Side-chain preferences of a minibinder against a Knr4/Smi1-like protein

A tryptophan on a β-strand, with a tyrosine on a nearby loop, marked the site studied here on a Knr4/Smi1-like domain-containing protein from Archangiaceae. An 89-residue minibinder was varied against this site in steps, each made on the current lead and compared with it. All structures and outcomes were computed, and no affinity was measured to support them.

Target sequence, possibly a single domain of the protein: MSPIIKDSEPPVSKARIQEVEKLIGSELPEPYKRFLLKHNGGTPTPCEFLFRSKDKPPRPAILSWFLAIHDGPYENFLEHFKDFQGRIPGDTVAIARDPGGDLILLGLRGPLRGKIFFWTKKLEPLDGSPTPPELLHEVADDFDSFMNSLFDT

Starting binder sequence: MSKLRIRIIPNRFSSDESRKYIVEVGSATGHASYYLSEKQKEKVVKFIDEMAKKGLSPNKTYKAIVEFVESLGAELLFEKDNLKYLNEN

Here is the predicted structure of the unmutated complex.
């Protein structure tokens, strides 16, 4: 069951998405591109998801907003890409955030491609290097599964 | 068209009475989120409803809501100022 999306920015074109792909150095996974063409950012209802760490039961978190491709101040995709470069694994990009400013990530390349992760600031190494990809919290195997898994209690 | 964004979400997995809800509020000038108790949430909902009737700009409404929430002593969860937009109405 797909969530209802509110407060999206004006629609983004395929051409603009291709420009963003060039800037981030990777093609976006197709299910996420379909989402962007339908809803340029926005807030989902339902909005809760489960994440997993090694050897721990799933725990809930909240998705506040999907990031949008636009030039304005609201949940800006490229602003987050630039701000978190060097902090999150380089083969990922932020696609949404939680209420505390932590990130939902999409894998761009290699074994991560298409997968959904949750990144918190507590995963940052003390030496300032990027979070190793093996430490990311796992959320979903692909974007469509992620969207279908959102729930409310 | 208003650019004010508000969301109040139950934080159902918290046992802390001061953290039963999360309010998120944002405008072009900034974004903030706070934990709320049940009583604080009731007051914040009423305040938001009252502010919606006043016809203030989204940025002024955002500022008023943030000031009100802080006046209740609510715990800050996250805030960000959008410096290049701070002079907008």
């Amino acid at each position: 069951m797909s969530p209802i999306i509110k407060d999206s920015e004006p629609p983004v074109s395929k051409a603009r998405i291709q420009e963003v792909e060039k800037l981030i150095g990777s093609e976006l996974p197709e299910p996420y591109k379909r989402f962007l063409l339908k809803h340029n950012g926005g807030t989902p209802t339902p909005c809760e998801f489960l994440f997993r760490s090694k050897d721990k039961p799933p725990r809930p978190a909240i998705l506040s907003w999907f990031l949008a491709i636009h030039d304005g101040p609201y949940e800006n995709f490229l602003e987050h890409f630039k701000d978190f470069q060097g902090r999150i694994p380089g083969d990922t990009v932020a696609i949404a955030r939680d209420p505390g400013g932590d990130l939902i990530l999409l894998g761009l390349r290699g074994p991560l491609r298409g997968k959904i992760f949750f990144w918190t600031k507590k995963l940052e190494p003390l030496d300032g290097s990027p979070t190793p990809p093996e430490l990311l919290h796992e959320v979903a195997d692909d974007f469509d599964s992620f969207m279908n898994s959102l729930f409310d209690t | 068209m208003s650019k004010l964004r508000i969301r109040i979400i139950p934080n159902r997995f918290s046992s802390d009475e001061s953290r039963k809800y999360i309010v998120e509020v944002g405008s072009a000038t900034g974004h903030a989120s706070y934990y709320l108790s049940e009583k604080q949430k009731e007051k914040v909902v009423k305040f938001i409803d009252e502010m919606a009737k006043k016809g203030l700009s989204p940025n002024k409404t955002y500022k008023a809501i943030v000031e009100f929430v802080e006046s209740l002593g609510a715990e800050l969860l996250f805030e960000k100022d959008n410096l290049k937009y701070l002079n907008e109405n």

In the starting model, the binder's first strand ran past the target's Trp65 and Tyr74, presenting Arg5, Arg7 and Ile9. Its other strands faced the target's Arg97 and the adjoining Pro99, Gly100 and Gly101. Every substitution below was made in the binder.

The first step changed phenylalanine 78 to lysine, in the fourth strand, and gave a much poorer predicted binder. The phenylalanine had rested against the target's Gly100 and Gly101, and the lysine still reached both. Elsewhere, the binder's Glu24 gained a hydrogen bond to the target's Trp65, while Ala28 lost a backbone hydrogen bond to the target's Tyr74. Glycines leave their backbone exposed, and a flat ring probably covered that surface better than a flexible, charged chain. Phe78 was retained.

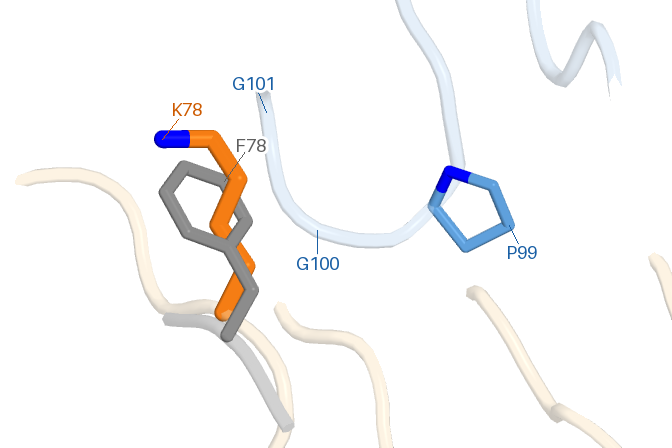
Phenylalanine 78 to lysine beside the target's Pro99, Gly100 and Gly101, with the old side chain in gray, the new one in orange and target residues in blue. Only one of the repeated predictions is pictured each time, with dashes for its possible hydrogen bonds; the text follows the consensus of the predictions, so the two can differ.

Lysine 80 to leucine, further along the same strand, was computed to be unfavorable. The lysine had formed a salt bridge with the target's Glu79, whereas the leucine found no lasting partner. This suggested that the position faced a surface better suited to a positive charge than to a hydrocarbon, and the starting design remained the current lead.

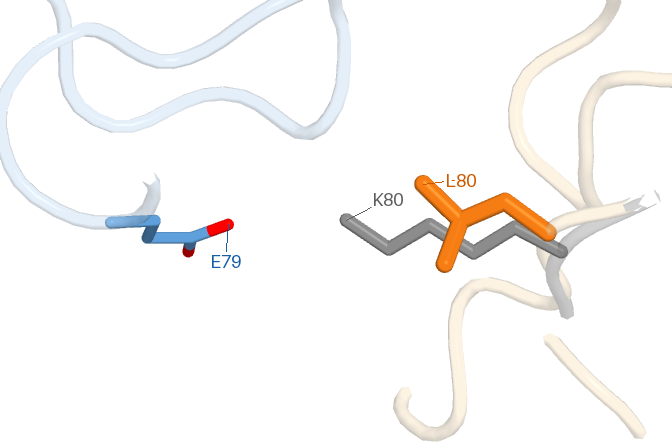
Lysine 80 to leucine, shown with the target's Glu79.

Next, glutamate 24 to glutamine, in the second strand, was predicted to impair binding. The glutamine preserved the hydrogen bond to the target's Ser64 and the contact with Pro99, but could not maintain the salt bridge with Arg97. Because the two side chains are almost the same shape, the missing negative charge was the likeliest cause. The glutamate stayed.

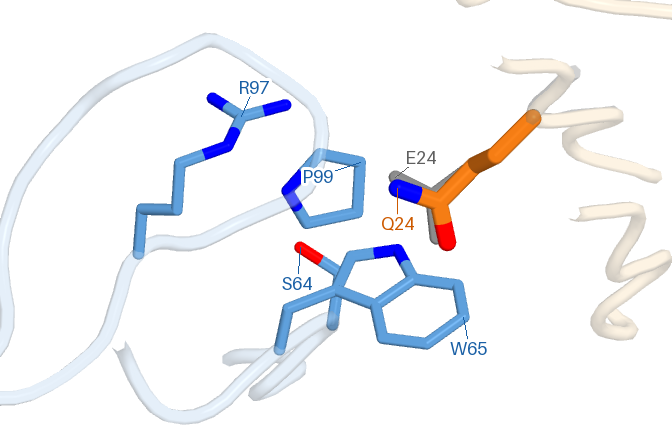
Glutamate 24 to glutamine among the target's Ser64, Trp65, Arg97 and Pro99.

The fourth step combined arginine 7 to lysine with glycine 26 to threonine, and the result was a better predicted binder. Like the arginine, Lys7 donated hydrogen bonds to the target's Thr43 and the backbone of Ser64, but it gave up Pro44 and Cys47 and lay against Trp65 instead. In the second strand, where the glycine had made no persistent contact, Thr26 grazed the target's Tyr74, Glu75 and Arg97. The bridge from the binder's Lys80 to Glu79 disappeared. Contact with the tryptophan may have helped, as may threonine's greater preference for β-strands, but the contributions could not be separated. Both substitutions passed into the current lead.

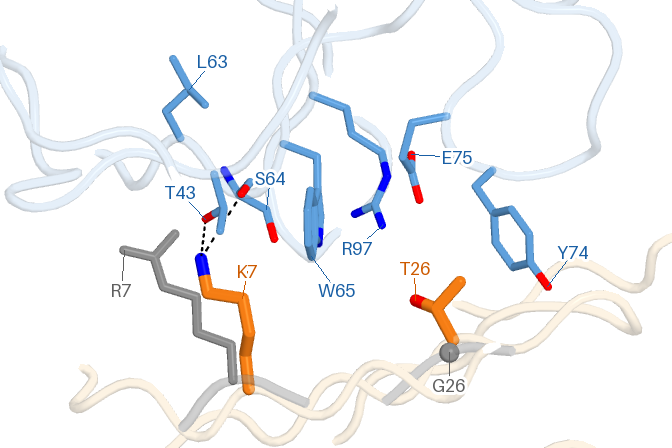
Arginine 7 to lysine and glycine 26 to threonine, with target residues including Thr43, Ser64, Trp65, Tyr74, Glu75 and Arg97.

With lysine 80 changed to aspartate, the design was far less likely to bind, by the model. In the current lead this lysine had paired with the target's Asp83. The aspartate held no stable contact, and the binder's Lys7 also came away from Trp65. Leucine had only removed the positive charge, whereas aspartate placed a negative one near the target's Glu79 and Asp83, so repulsion plausibly accounted for the heavier penalty. The substitution was discarded.

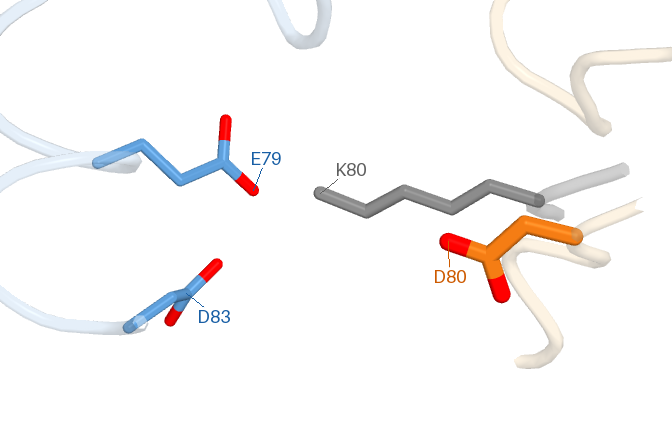
Lysine 80 to aspartate near the target's Glu79 and Asp83.

Leucine 77 to methionine, in the fourth strand, left predicted binding essentially unchanged. Both side chains lay against the target's Pro99 and Gly100. A flexible hydrophobic residue of similar volume apparently served this patch about equally well, and the current lead kept its leucine.

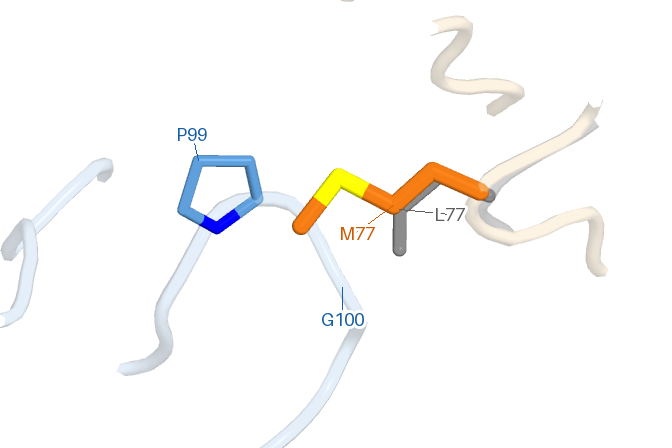
Leucine 77 to methionine against the target's Pro99 and Gly100.

The seventh step returned lysine 7 to arginine and changed phenylalanine 78 to isoleucine, which together were computed to be strongly unfavorable. The arginine kept the lysine's contacts with the target's Thr43, Ser64 and Trp65 and added packing against Thr43, while the binder's Thr26 settled against Tyr74. The isoleucine, however, touched Gly100 without reaching Gly101. Reduced coverage of the glycines would fit the earlier result at position 78, although the arginine could also have contributed. Neither substitution was kept.

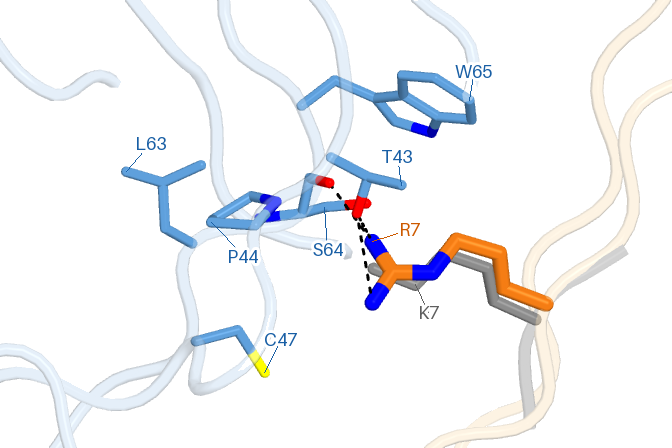
Lysine 7 to arginine, with the target's Thr43, Pro44, Cys47, Leu63, Ser64 and Trp65.

Lysine 7 to phenylalanine, made together with alanine 28 to methionine, produced a far poorer predicted binder. The phenylalanine leaned on the target's Ser64, but the hydrogen bonds to Thr43 and the Ser64 backbone were gone, as was the contact with Trp65. The binder's Arg5 also lost its hydrogen bond to the backbone of Asp7, though Thr26 gained contact with Tyr74. At loop position 28, methionine only brushed the target's Pro73 and Tyr74, as alanine had. The loss of a hydrogen-bond donor at position 7 was the more evident explanation, but it was not tested alone. The current lead stood.

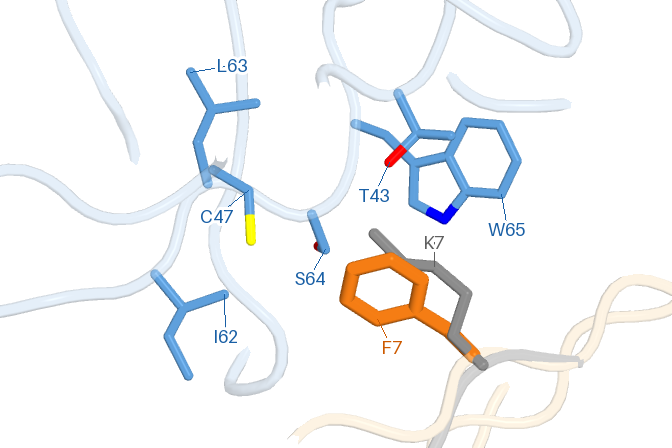
Lysine 7 to phenylalanine, with target residues including Thr43, Ile62, Ser64 and Trp65.

Changing leucine 77 to phenylalanine made the design less likely to bind, by the model. The ring met the same target residues as the leucine, Pro99 and Gly100, so the contacts did not explain the decline. Since methionine had been tolerated, the bulk or rigidity of the ring may have been at fault. Leu77 remained in place.

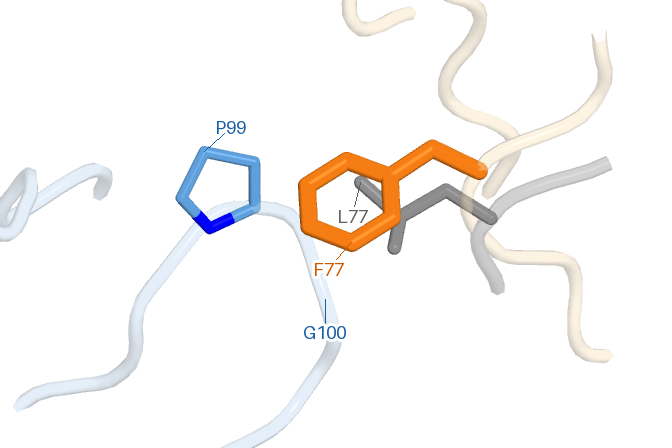
Leucine 77 to phenylalanine beside the target's Pro99 and Gly100.

The tenth step paired leucine 77 to phenylalanine with isoleucine 22 to leucine, and was predicted to impair binding severely. Both original residues had rested on the target's Pro99, but the variant could not be placed on the target with confidence, so its contacts were unknown. The result was poorer than with Phe77 alone, which suggested that the β-branched isoleucine in the second strand mattered, at least alongside that ring. The pair was set aside.

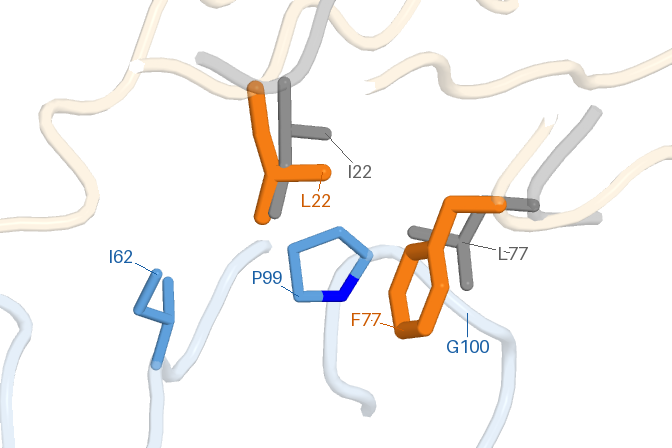
Leucine 77 to phenylalanine and isoleucine 22 to leucine, with the target's Ile62, Pro99 and Gly100.

Threonine 26 to lysine was computed to be highly unfavorable. Where the threonine had only skimmed the target, the lysine lay on Trp65 and formed a salt bridge with Glu75. The binder's Arg5, Arg12 and Gly30 gained contacts as well, but its Lys3 lost a salt bridge with the target's Glu9 and both its packing and its backbone hydrogen bond with Tyr74. The long side chain appeared to have won its new interactions by disturbing the binder's N-terminal segment. Thr26 was retained.

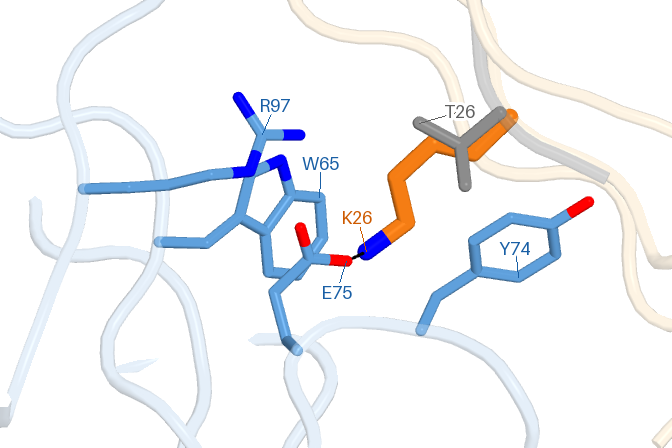
Threonine 26 to lysine among the target's Trp65, Tyr74, Glu75 and Arg97.

A much poorer predicted binder resulted from arginine 5 to serine, in the first strand. The arginine had linked several parts of the target, hydrogen bonding to the backbone of Asp7, pairing with Glu9 and lying against Trp65 and Tyr74. Serine kept only the contact with Trp65, which the binder's Lys7 now lost. New contacts from the binder's Lys3, Arg12 and Thr26 evidently did not compensate for the missing reach and charge, and the current lead was unchanged.

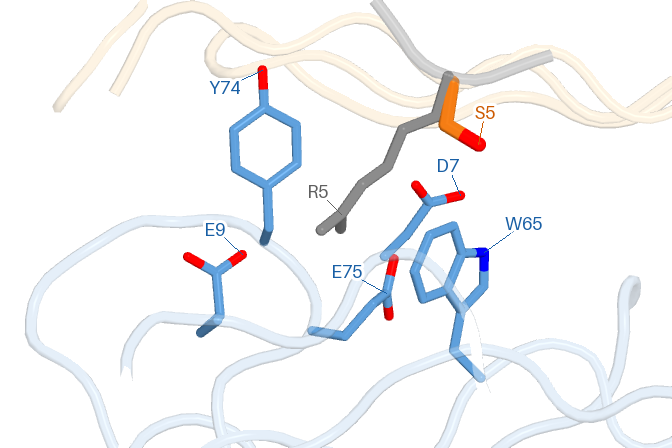
Arginine 5 to serine, with the target's Asp7, Glu9, Trp65, Tyr74 and Glu75.

In the thirteenth step, phenylalanine 78 to tryptophan was predicted to improve binding. The indole covered the target's Gly100 and Gly101, as the phenyl ring had, and extended to Arg97. The gain came even though the binder's Lys80 lost its bridge to Asp83 in this model. Taken with the lysine and isoleucine variants, this pointed to a preference for a broad aromatic face over the glycines. Trp78 entered the current lead.

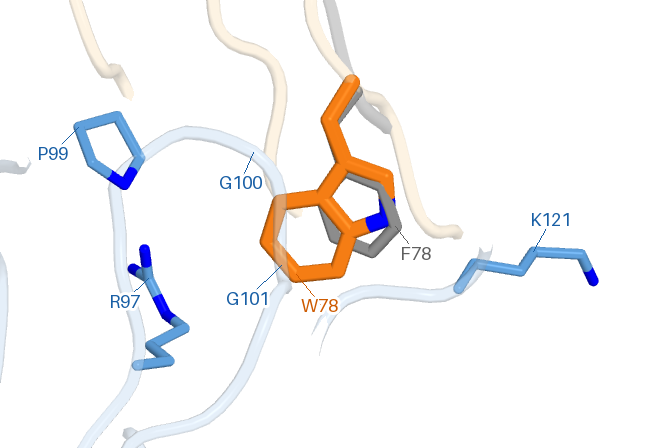
Phenylalanine 78 to tryptophan, with the target's Arg97, Pro99, Gly100, Gly101 and Lys121.

Histidine 31 to valine, in the third strand, made the design more likely to bind, by the model. The histidine had been hydrogen bonded to the target's Arg97, whereas the valine made only glancing contact with Arg97 and Glu75. The binder's Glu24 gained a hydrogen bond to Trp65 and lost contact with Pro99. These exchanges did not clearly explain the improvement, though a small β-branched residue may have steadied the strand or left Glu24 more room. Val31 was carried forward.

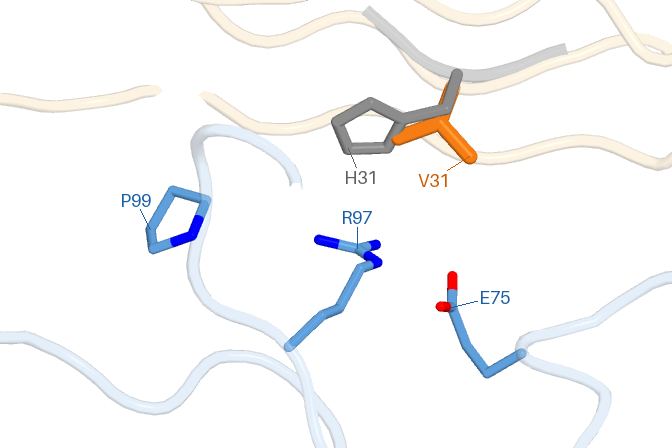
Histidine 31 to valine near the target's Glu75, Arg97 and Pro99.

Threonine 26 to arginine then proved a far poorer predicted binder. Like lysine before it, the arginine replaced light contacts with packing on the target's Trp65 and a salt bridge to Glu75. The binder's Lys3 again lost its bridge to Glu9 and its packing on Tyr74. Arg5 traded its hydrogen bond to the Asp7 backbone for packing and a salt bridge with that residue, and Arg12 gained a hydrogen bond to the target's Thr153. The repeated pattern suggested that a long cation here crowded the binder's own basic residues, and the threonine stayed.

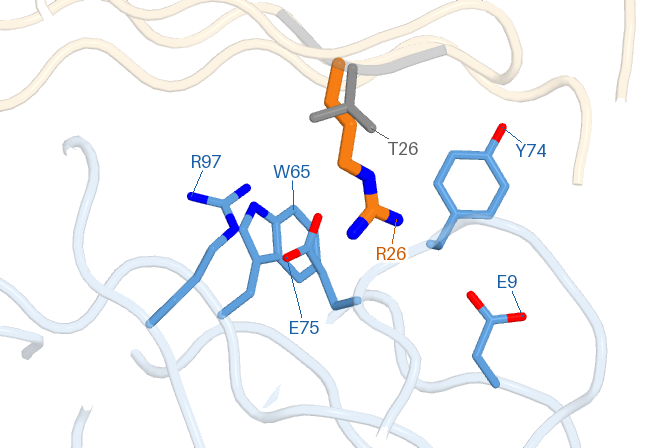
Threonine 26 to arginine, with the target's Glu9, Trp65, Tyr74, Glu75 and Arg97.

Arginine 5 to glycine was predicted to impair binding greatly. All of the arginine's interactions with the target's Asp7, Glu9, Trp65 and Tyr74 vanished, and the binder's Lys7 lost its hydrogen bond to the Ser64 backbone. The binder's Asn82 and Tyr85 picked up contacts with the target's Pro73 and Gly72, respectively. As with serine, the absence of a long, charged side chain was the probable cause, and glycine may also have loosened the strand. The substitution was rejected.

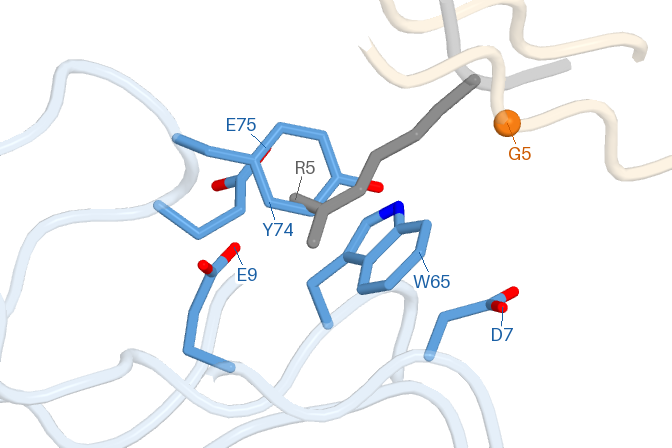
Arginine 5 to glycine, with the target's Asp7, Glu9, Trp65, Tyr74 and Glu75.

The best design overall was therefore the one from the fourteenth step, carrying Lys7, Thr26, Val31 and Trp78. It was a far better predicted binder than the starting design, and its interface was modelled with confidence.

Final binder sequence: MSKLRIKIIPNRFSSDESRKYIVEVTSATGVASYYLSEKQKEKVVKFIDEMAKKGLSPNKTYKAIVEFVESLGAELLWEKDNLKYLNEN

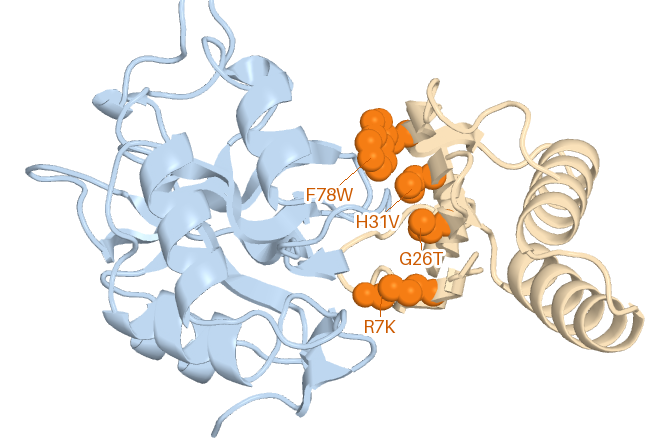
The whole final complex, with the target in pale blue, the binder in pale orange and the side chains that differ from the start as orange spheres.

Around the target's Glu9, Trp65 and Tyr74, the predictions favored an arginine at binder position 5, supported by Lys3. They also favored a hydrogen-bond donor at position 7 for the target's Thr43 and Ser64, though lysine was adopted there only together with Thr26. Charge was best matched by a glutamate at position 24, facing Arg97, and a lysine at position 80, near Glu79 and Asp83, which again bridged to Asp83 in the final model. Over the target's proline and glycines, the preferred cover was a broad aromatic at position 78, with isoleucine at 22 and leucine or methionine at 77. Compact β-branched residues suited positions 26 and 31. The predictions argued against shortening Arg5, removing the charge at 24 or 80, placing phenylalanine at 77 or giving up the ring at 78, and against long cations at 26, even though these formed a new salt bridge.